Side-chain replacements in a minibinder against an archaeal minor tail protein

The target, a minor tail protein from Archaea (possibly one domain of it): MSLAQAGTVFLRGFEGDWLQFDNCKISVNIRRRITREVKRGGEGDDLVDEGAESAVYSMRGHLGITGYREVLNIFRSAEVWLLDPFTETEIKVAFHRLEYDGDDGAYSFELIEDVI

The starting binder, 81 residues long: GPRSIRLQDPDASLKILRRIVENAEAQAAKGKYQYTPRERVELYDDVIAALRAKGTDDPEVRDLIRRAERLRAAAERDARQ

Predicted starting complex, target first:
Amino acid sequence: MSLAQAGTVFLRGFEGDWLQFDNCKISVNIRRRITREVKRGGEGDDLVDEGAESAVYSMRGHLGITGYREVLNIFRSAEVWLLDPFTETEIKVAFHRLEYDGDDGAYSFELIEDVI
Amino acid sequence: GPRSIRLQDPDASLKILRRIVENAEAQAAKGKYQYTPRERVELYDDVIAALRAKGTDDPEVRDLIRRAERLRAAAERDARQ
């Protein structure tokens, strides 16, 4: 089964214009912290739901050096915002990791949802 | 760069298509573009096609098409090739 995912992603810094990323492969990973305890005479686990962890987004694609410089400005910004293509909402994120290969322009970003 | 700028998802949501048009308009107003004129023409053709596929009964869709067509015409003039 092929996954159709959003090919256009937008990031911005604090009070900045949206920067558009085309042909971007984006994925999201969301986990709940669940503790399993065996307290009930072998009739299955007693589950403790300690809550949902922040969503983690991964972005991959290619940028020219001018695009990299624009992303670097966003990375350094006081606030970072993502237009989440899966929910179509604007969310605040922490720009946790920026990797850029100057040889072929490949980038890899990691963004962590900043839940207030 | 090594990749052509094209709309990857022809079924992109209306919200995504609106954002593309709004972003393009903001860049045009400031004279600061992410894309060459030729890249803009190609991207806007894709956006217009995706908007038409949504159906033109929706006034917002018709408005976005008109706006994208204006952006495309300006980009074509700038291309000069």
């Amino acid at each position: 089964m092929s996954l159709a995912q959003a090919g256009t992603v937008f990031l911005r810094g604090f009070e900045g214009d949206w920067l558009q990323f085309d042909n971007c492969k984006i994925s999201v990973n969301i986990r709940r912290r669940i503790t399993r305890e065996v307290k009930r005479g072998g009739e299955g686990d007693d589950l403790v739901d300690e809550g949902a962890e922040s969503a983690v987004y991964s972005m991959r694609g290619h940028l020219g050096i001018t695009g990299y410089r624009e992303v670097l400005n966003i990375f350094r910004s006081a606030e970072v915002w993502l237009l989440d293509p899966f929910t179509e909402t604007e969310i605040k994120v922490a720009f946790h990791r920026l990797e850029y290969d100057g040889d072929d322009g490949a980038y890899s970003f990691e963004l962590i949802e900043d839940v207030i | 760069g090594p990749r052509s700028i094209r709309l990857q998802d022809p079924d992109a949501s209306l919200k995504i298509l609106r954002r593309i048009v709004e972003n393009a308009e903001a860049q045009a107003a400031k004279g600061k573009y992410q894309y060459t004129p030729r890249e803009r023409v190609e991207l806007y053709d894709d956006v217009i096609a995706a908007l038409r596929a949504k159906g033109t009964d929706d006034p917002e869709v018709r408005d976005l098409i008109r706006r994208a067509e204006r952006l495309r015409a300006a980009a074509e003039r700038d291309a000069r090739q």

The site on the target combines the strand residues F10, L19, Q20, L83, E88 and E90 with loop residues that include T8, D17, W18, D22 and N23. It offers hydrophobic surface alongside amides and acids. At the start, the binder's first helix meets it with K15, R19, I20, N23 and K30, joined by loop residues such as S13, Q34 and Y35. All structures and binding effects here are computed, not measured.

Each round makes replacements in the parent sequence, meaning the best binder so far. They are carried forward only if predicted binding improves.

1. Q: If L7→H/R19→Y were the only difference from the parent sequence, would binding remain the same? A: No, it is predicted to increase greatly. In the first helix, R19 lies against target F10, W18 and L83 and forms a salt bridge with E90. Y19 keeps those hydrophobic partners while packing against E90 and hydrogen-bonding to it. An aromatic ring with a polar tip plausibly suits this mixed surface. Loop position 7 only grazes target T8 either way, though neither replacement is tested alone. The binder shifts, and its R3 and Q8 stop packing against target H62 and N23. Both replacements enter the parent sequence.

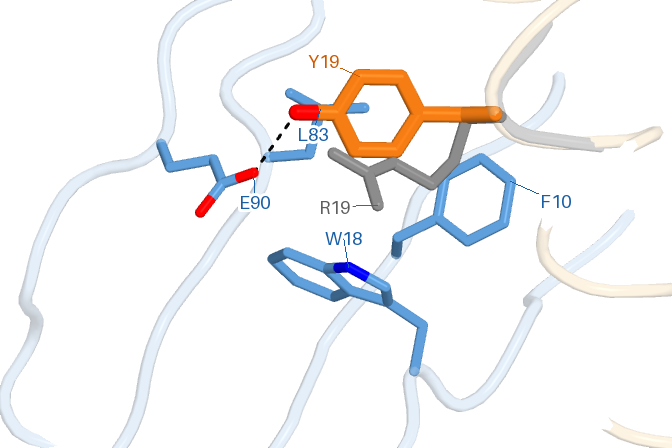
R19→Y, with the old side chain in gray, the new one in orange, and target F10, W18, L83 and E90 in blue. Throughout, dashed lines are the polar contacts of just the one model drawn; the text counts only contacts that most of the models share.

2. Q: How would I16→H/K30→G change the binder's engagement with the target? A: It sharply weakens predicted engagement. In the first helix, I16 rests against target L83, whereas H16 only brushes T8 and F10 in a shifted pose. G30 gives up the lysine's packing and salt bridge with target D17. The lost charge pair, glycine's tendency to loosen helices and a more polar residue near hydrophobic surface could each contribute.

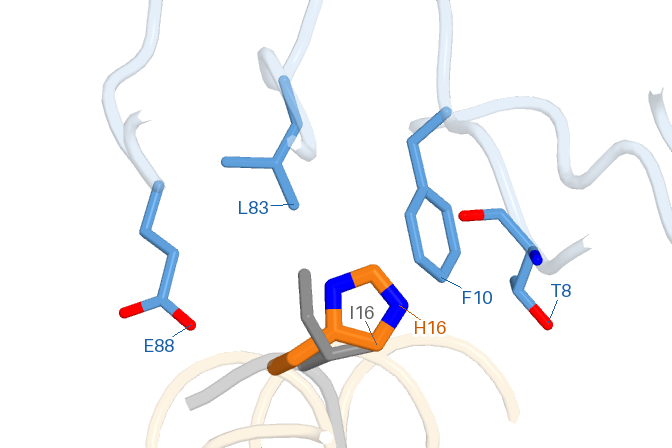
I16→H beside target T8, F10, L83 and E88.

3. Q: Good or bad for binding: Q8→G/Q34→Y? A: Very bad, by prediction. Binder Q34 packs against target L19 and Q20 and hydrogen-bonds to the Q20 backbone. Y34 instead lies against L19, T66 and E70, while G8 loses light contact with target A6 and T8. The binder moves, gaining a salt bridge from its K32 to target E70 but losing the hydrogen bond from its Y35 to target Q20. The new contacts apparently cannot replace those with Q20.

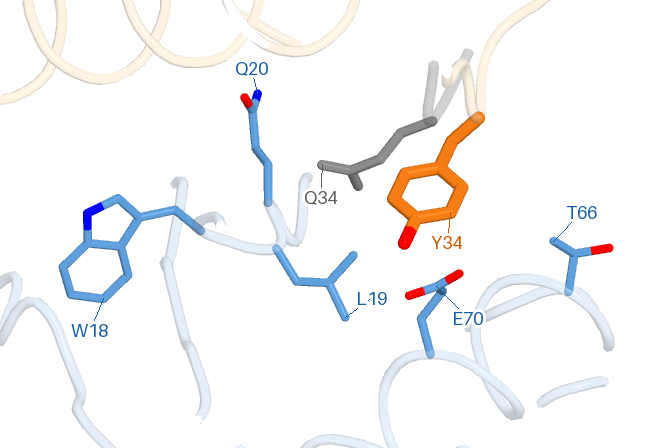
Q34→Y among target W18, L19, Q20, T66 and E70.

4. Q: If Q8→R/D9→V were the only difference, would binding remain the same? A: Yes, it is expected to stay about the same. The pose shifts and both loop positions let go of the target, removing the hydrogen bond from D9 to target Q5. That bond seems dispensable here. The parent sequence stays as it is.

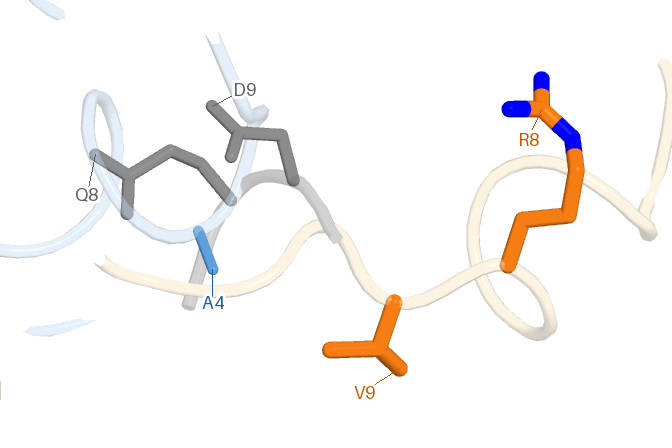
Q8→R/D9→V near target A4, with the old binder laid onto the new pose.

5. Q: How would R6→T/H7→N change engagement? A: It leaves modelled engagement essentially unchanged. In this loop, T6 loses a faint contact with target N23, and position 7 trades a light touch on target T8 for one on N23. The binder shifts and its I16 stops packing against target L83, which suggests that none of these contacts is essential.

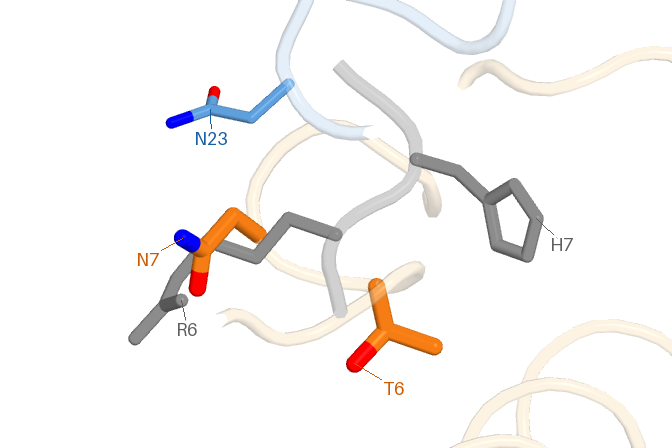
R6→T/H7→N near target N23, with the old binder overlaid on the new pose.

6. Q: Good or bad for binding: I16→R/Q34→Y? A: Predicted to be very bad. No reliable pose emerges, so the new contacts are unknown. Arginine brings a charge where I16 meets the hydrophobic target L83, and tyrosine replaces the glutamine that bonds to the backbone of target Q20. Either could be harmful.

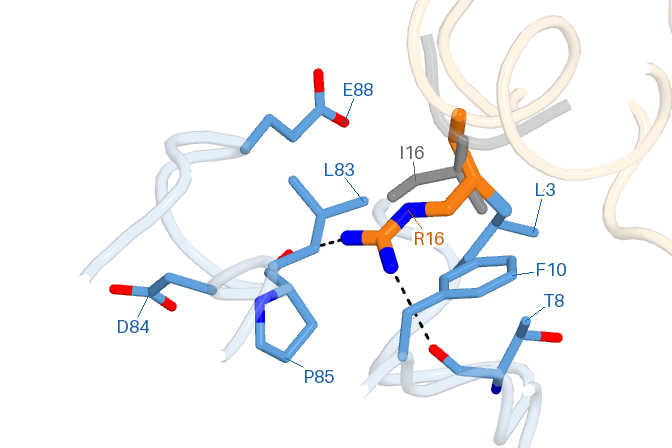
I16→R with nearby target residues, including T8, F10, L83 and E88.

7. Q: If K30→E/Q34→S were the only difference, would binding remain the same? A: No, it is predicted to fall steeply. The binder cannot be placed with confidence, so any explanation rests on the parent's contacts. E30 would put a negative charge where lysine pairs with target D17, and S34 may be too short to reach target L19 and Q20 as glutamine does.

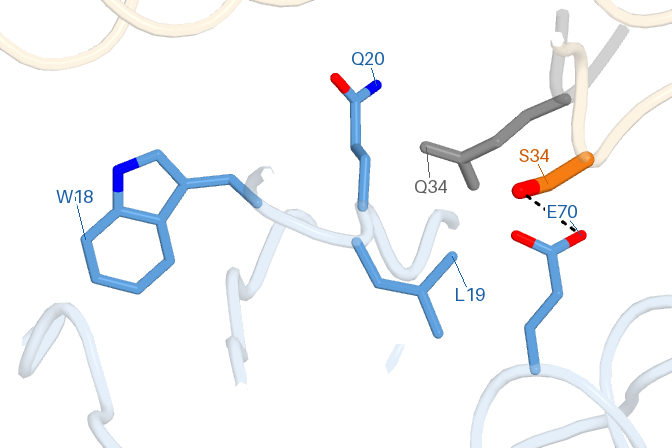
Q34→S beside target W18, L19, Q20 and E70.

8. Q: How would Y19→V/N23→Y change engagement? A: It greatly weakens computed engagement, and the pose is uncertain. In the parent's first helix, Y19 and N23 both lie against target F10 and W18, and they hydrogen-bond to target E90 and Q20 respectively. Valine lacks the ring and hydroxyl of Y19, while a tyrosine at 23 may crowd a space that fits a small amide.

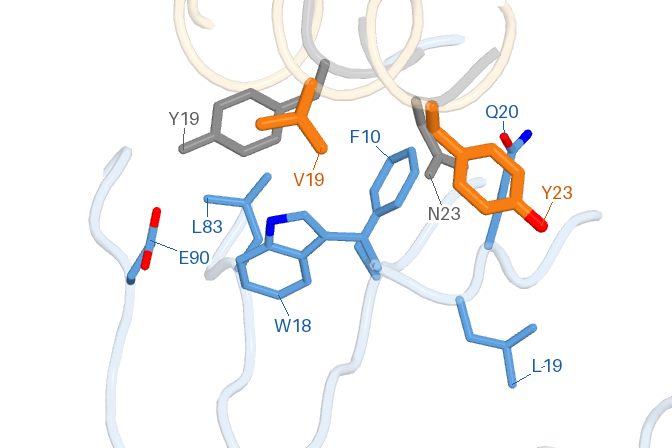
Y19→V/N23→Y with target F10, W18, L19, Q20, L83 and E90.

9. Q: Good or bad for binding: I5→R/I20→V? A: Neither, as far as the prediction goes. Loop position 5 skims target N23 with either side chain. In the helix, I20 packs against target T8 and F10, and V20 against F10 and Q20. A smaller branched hydrophobic residue probably suffices because it still covers F10. Neither replacement is kept.

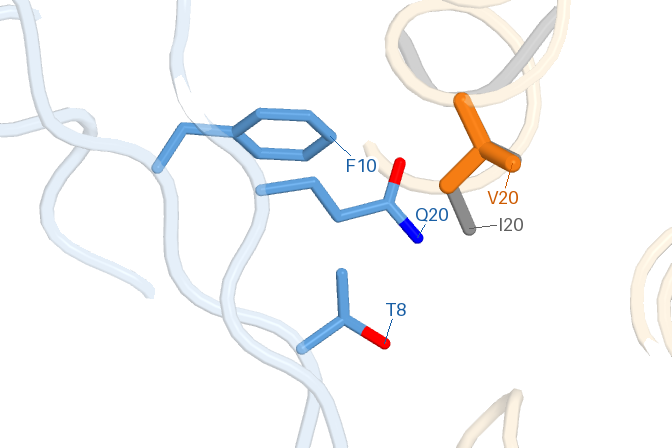
I20→V beside target T8, F10 and Q20.

10. Q: If S4→T/Q34→E were the only difference, would binding remain the same? A: No, a large decrease is predicted. T4 loses only a slight loop contact with target N23. E34, although shaped like glutamine, loses the hold on target L19 and Q20 and sits near the like-charged E70. The pose shifts, breaking the bond from binder Y35 to target Q20. Repulsion and the loss of the amide's hydrogen-bond donor are likely causes.

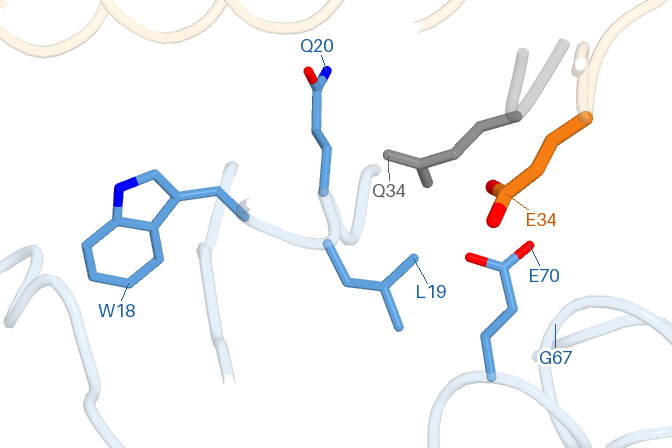
Q34→E among target W18, L19, Q20, G67 and E70.

11. Q: How would Y19→W/I20→H change engagement? A: It is expected to weaken engagement severely, with no dependable pose to inspect. Tryptophan is aromatic but bulkier, and lacks the hydroxyl that Y19 can offer target E90. Histidine brings polarity where I20 rests on target T8 and F10. Either of these helix neighbours could spoil the fit.

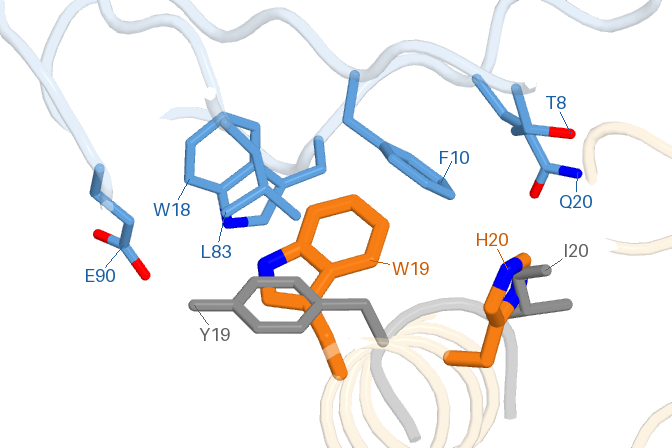
Y19→W/I20→H with target T8, F10, W18, Q20, L83 and E90.

12. Q: Good or bad for binding: Q8→R/Q34→N? A: Very bad in the model. R8 gains packing and a salt bridge with target D22 in a shifted pose. However, N34 only grazes target L19 and Q20, without the backbone hydrogen bond, and binder Y35 loses its bond to Q20 too. Since Q8→R is tolerated in round 4, the likelier problem is an amide at 34 that is one carbon too short.

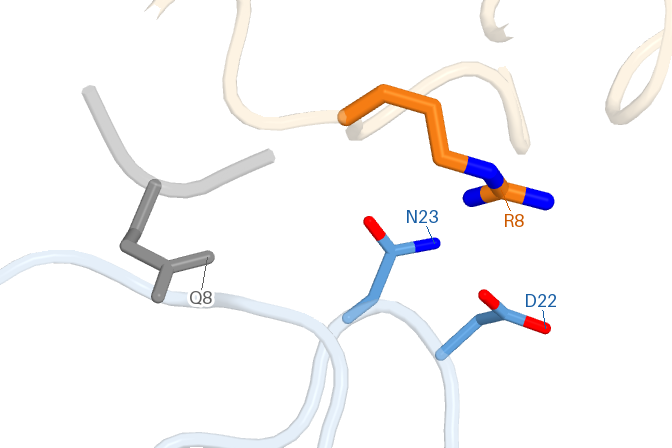
Q8→R near target D22 and N23, with the old binder laid onto the new pose.

13. Q: If K15→R/Y19→D were the only difference, would binding remain the same? A: No, predicted binding drops sharply. R15 preserves the lysine's packing and hydrogen bond to the backbone of target E88. D19 still meets target F10 and L83 but loses W18 and E90, and binder I16 leaves L83 as the pose moves. Aspartate is probably a poor match for a hydrophobic patch with an acidic neighbour.

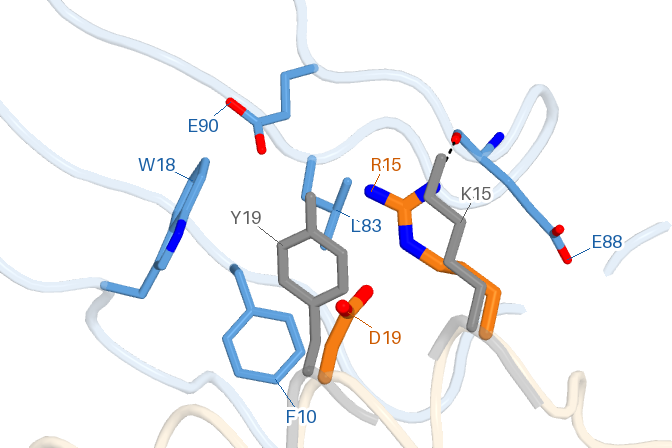
K15→R/Y19→D with target F10, W18, L83, E88 and E90.

14. Q: How would D9→V/L43→F change engagement? A: It greatly weakens predicted engagement. V9 loses the hydrogen bond to target Q5, a loss tolerated in round 4. Position 43, in the second helix, hardly reaches target Q20 before or after, yet binder Y35 loses its bond to Q20. The larger phenylalanine may disturb Y35 indirectly, though its own target contacts do not explain the drop.

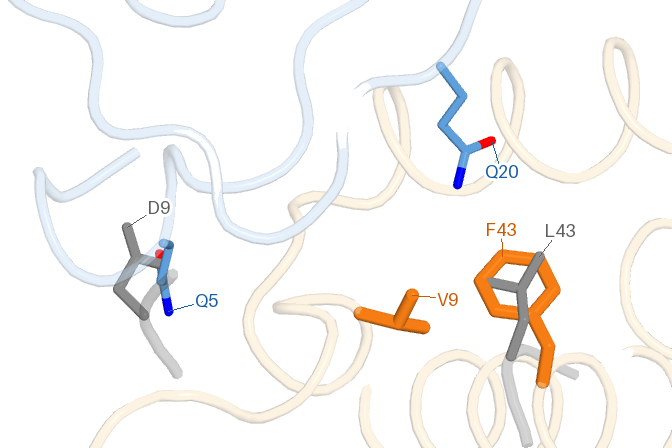
D9→V/L43→F with target Q5 and Q20.

15. Q: Good or bad for binding: S4→Q/Y19→I? A: Bad, by a wide predicted margin. Q4 loses a faint loop contact with target N23. I19 retains target F10 and L83 but gives up W18 and E90, and binder N23 slips off target F10 as the pose shifts. Hydrophobicity alone seems insufficient at 19 without tyrosine's reach and hydroxyl.

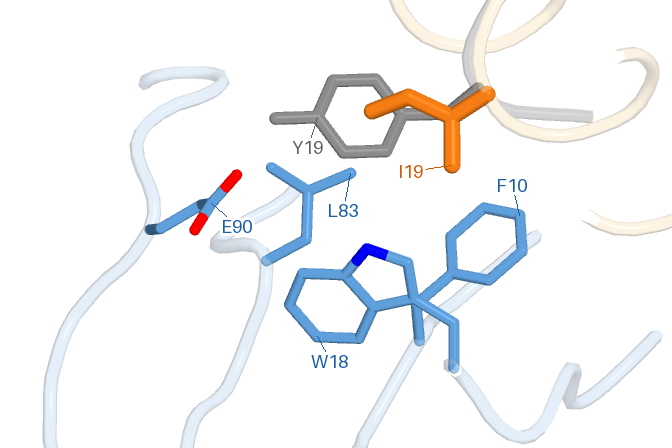
Y19→I beside target F10, W18, L83 and E90.

16. Q: If I5→L/D57→S were the only difference, would binding remain the same? A: Yes, computed binding stays about level. L5 loses a marginal touch on target N23, and loop position 57 has no lasting target contact in either form. The pose shifts and binder I16 again leaves target L83 at no evident cost. The parent sequence is retained.

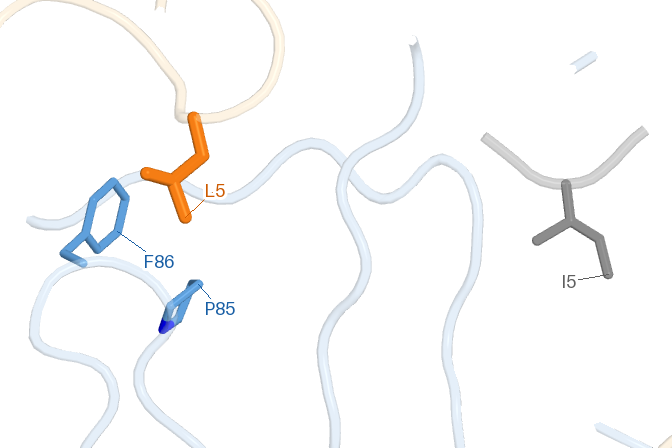
I5→L near target P85 and F86, with the old binder overlaid on the new pose.

17. Q: How would K15→R/Q34→I change engagement? A: It weakens modelled engagement greatly, leaving no trustworthy pose. Arginine can preserve the contacts with target E88, as in round 13, whereas an isoleucine side chain cannot hydrogen-bond to the backbone of target Q20. That makes position 34 the stronger suspect, although it is not tested alone.

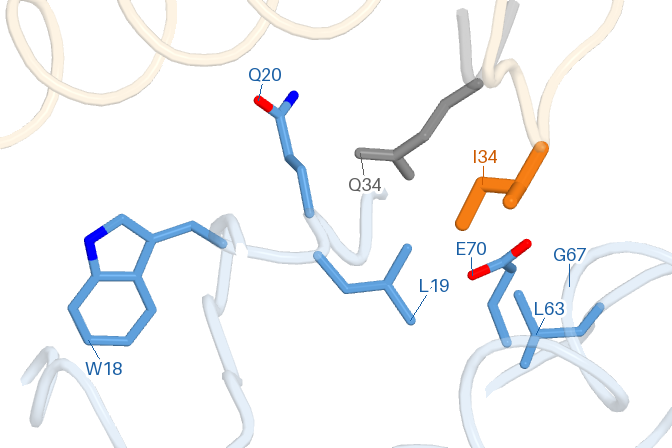
Q34→I with nearby target residues, including W18, L19, Q20 and E70.

18. Q: Good or bad for binding: Q8→T/D11→H? A: Good, according to the prediction. In the loop, binder Q8 brushes target A6 and T8, and threonine brushes only the latter. Position 11 makes no stable contact before or after. The pose shifts and binder I16 stops packing against target L83. These contacts do not explain the gain, though removing a negative charge may help against an acidic site. Both replacements are kept.

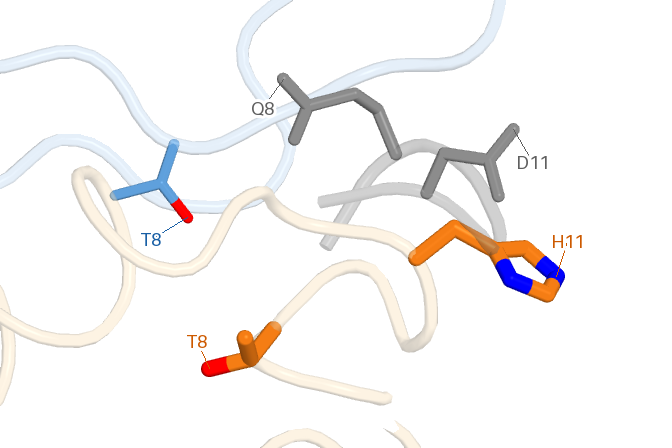
Q8→T/D11→H near target T8, with the old binder laid onto the new pose.

The best design overall comes from round 18 and carries L7→H/Q8→T/D11→H/R19→Y. It is predicted to bind far better than the starting binder, and its interface is modelled with confidence.

Its sequence: GPRSIRHTDPHASLKILRYIVENAEAQAAKGKYQYTPRERVELYDDVIAALRAKGTDDPEVRDLIRRAERLRAAAERDARQ

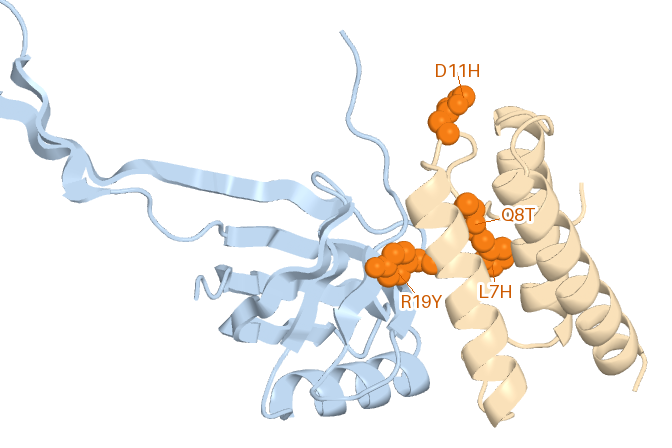
The whole final complex, with the target in pale blue, the binder in pale orange and the side chains that differ from the start as orange spheres.

The predictions favor a binder whose first helix covers the hydrophobic surface around target F10 and pairs with the polar groups nearby. Tyrosine is the preferred residue among those tried at binder position 19, lying against target F10, W18 and L83 while bonding to E90. Position 20 suits a branched hydrophobic residue, isoleucine or valine, and the small amide of binder N23 meets target F10 and Q20. Binder S13 and K15 hold target E88, and binder K30 supplies a positive charge for target D17. Because replacements come in pairs, these individual preferences are inferences.

The other favored anchor is the binder loop bearing Q34 and Y35. Glutamine appears to have the length and hydrogen-bond donor to reach the backbone of target Q20, while tyrosine bonds to target Q20 and D22. Binder positions 5 to 9, 11 and 57 are more accommodating, and packing between binder I16 and target L83 appears optional.

The predictions argue against replacing binder Y19 or Q34, even with close relatives, and against changes that cost Y35 its bond to target Q20. With less certainty, they also discourage histidine or arginine at 16, histidine at 20, bulky rings at 23 or 43, and removing the positive charge at 30.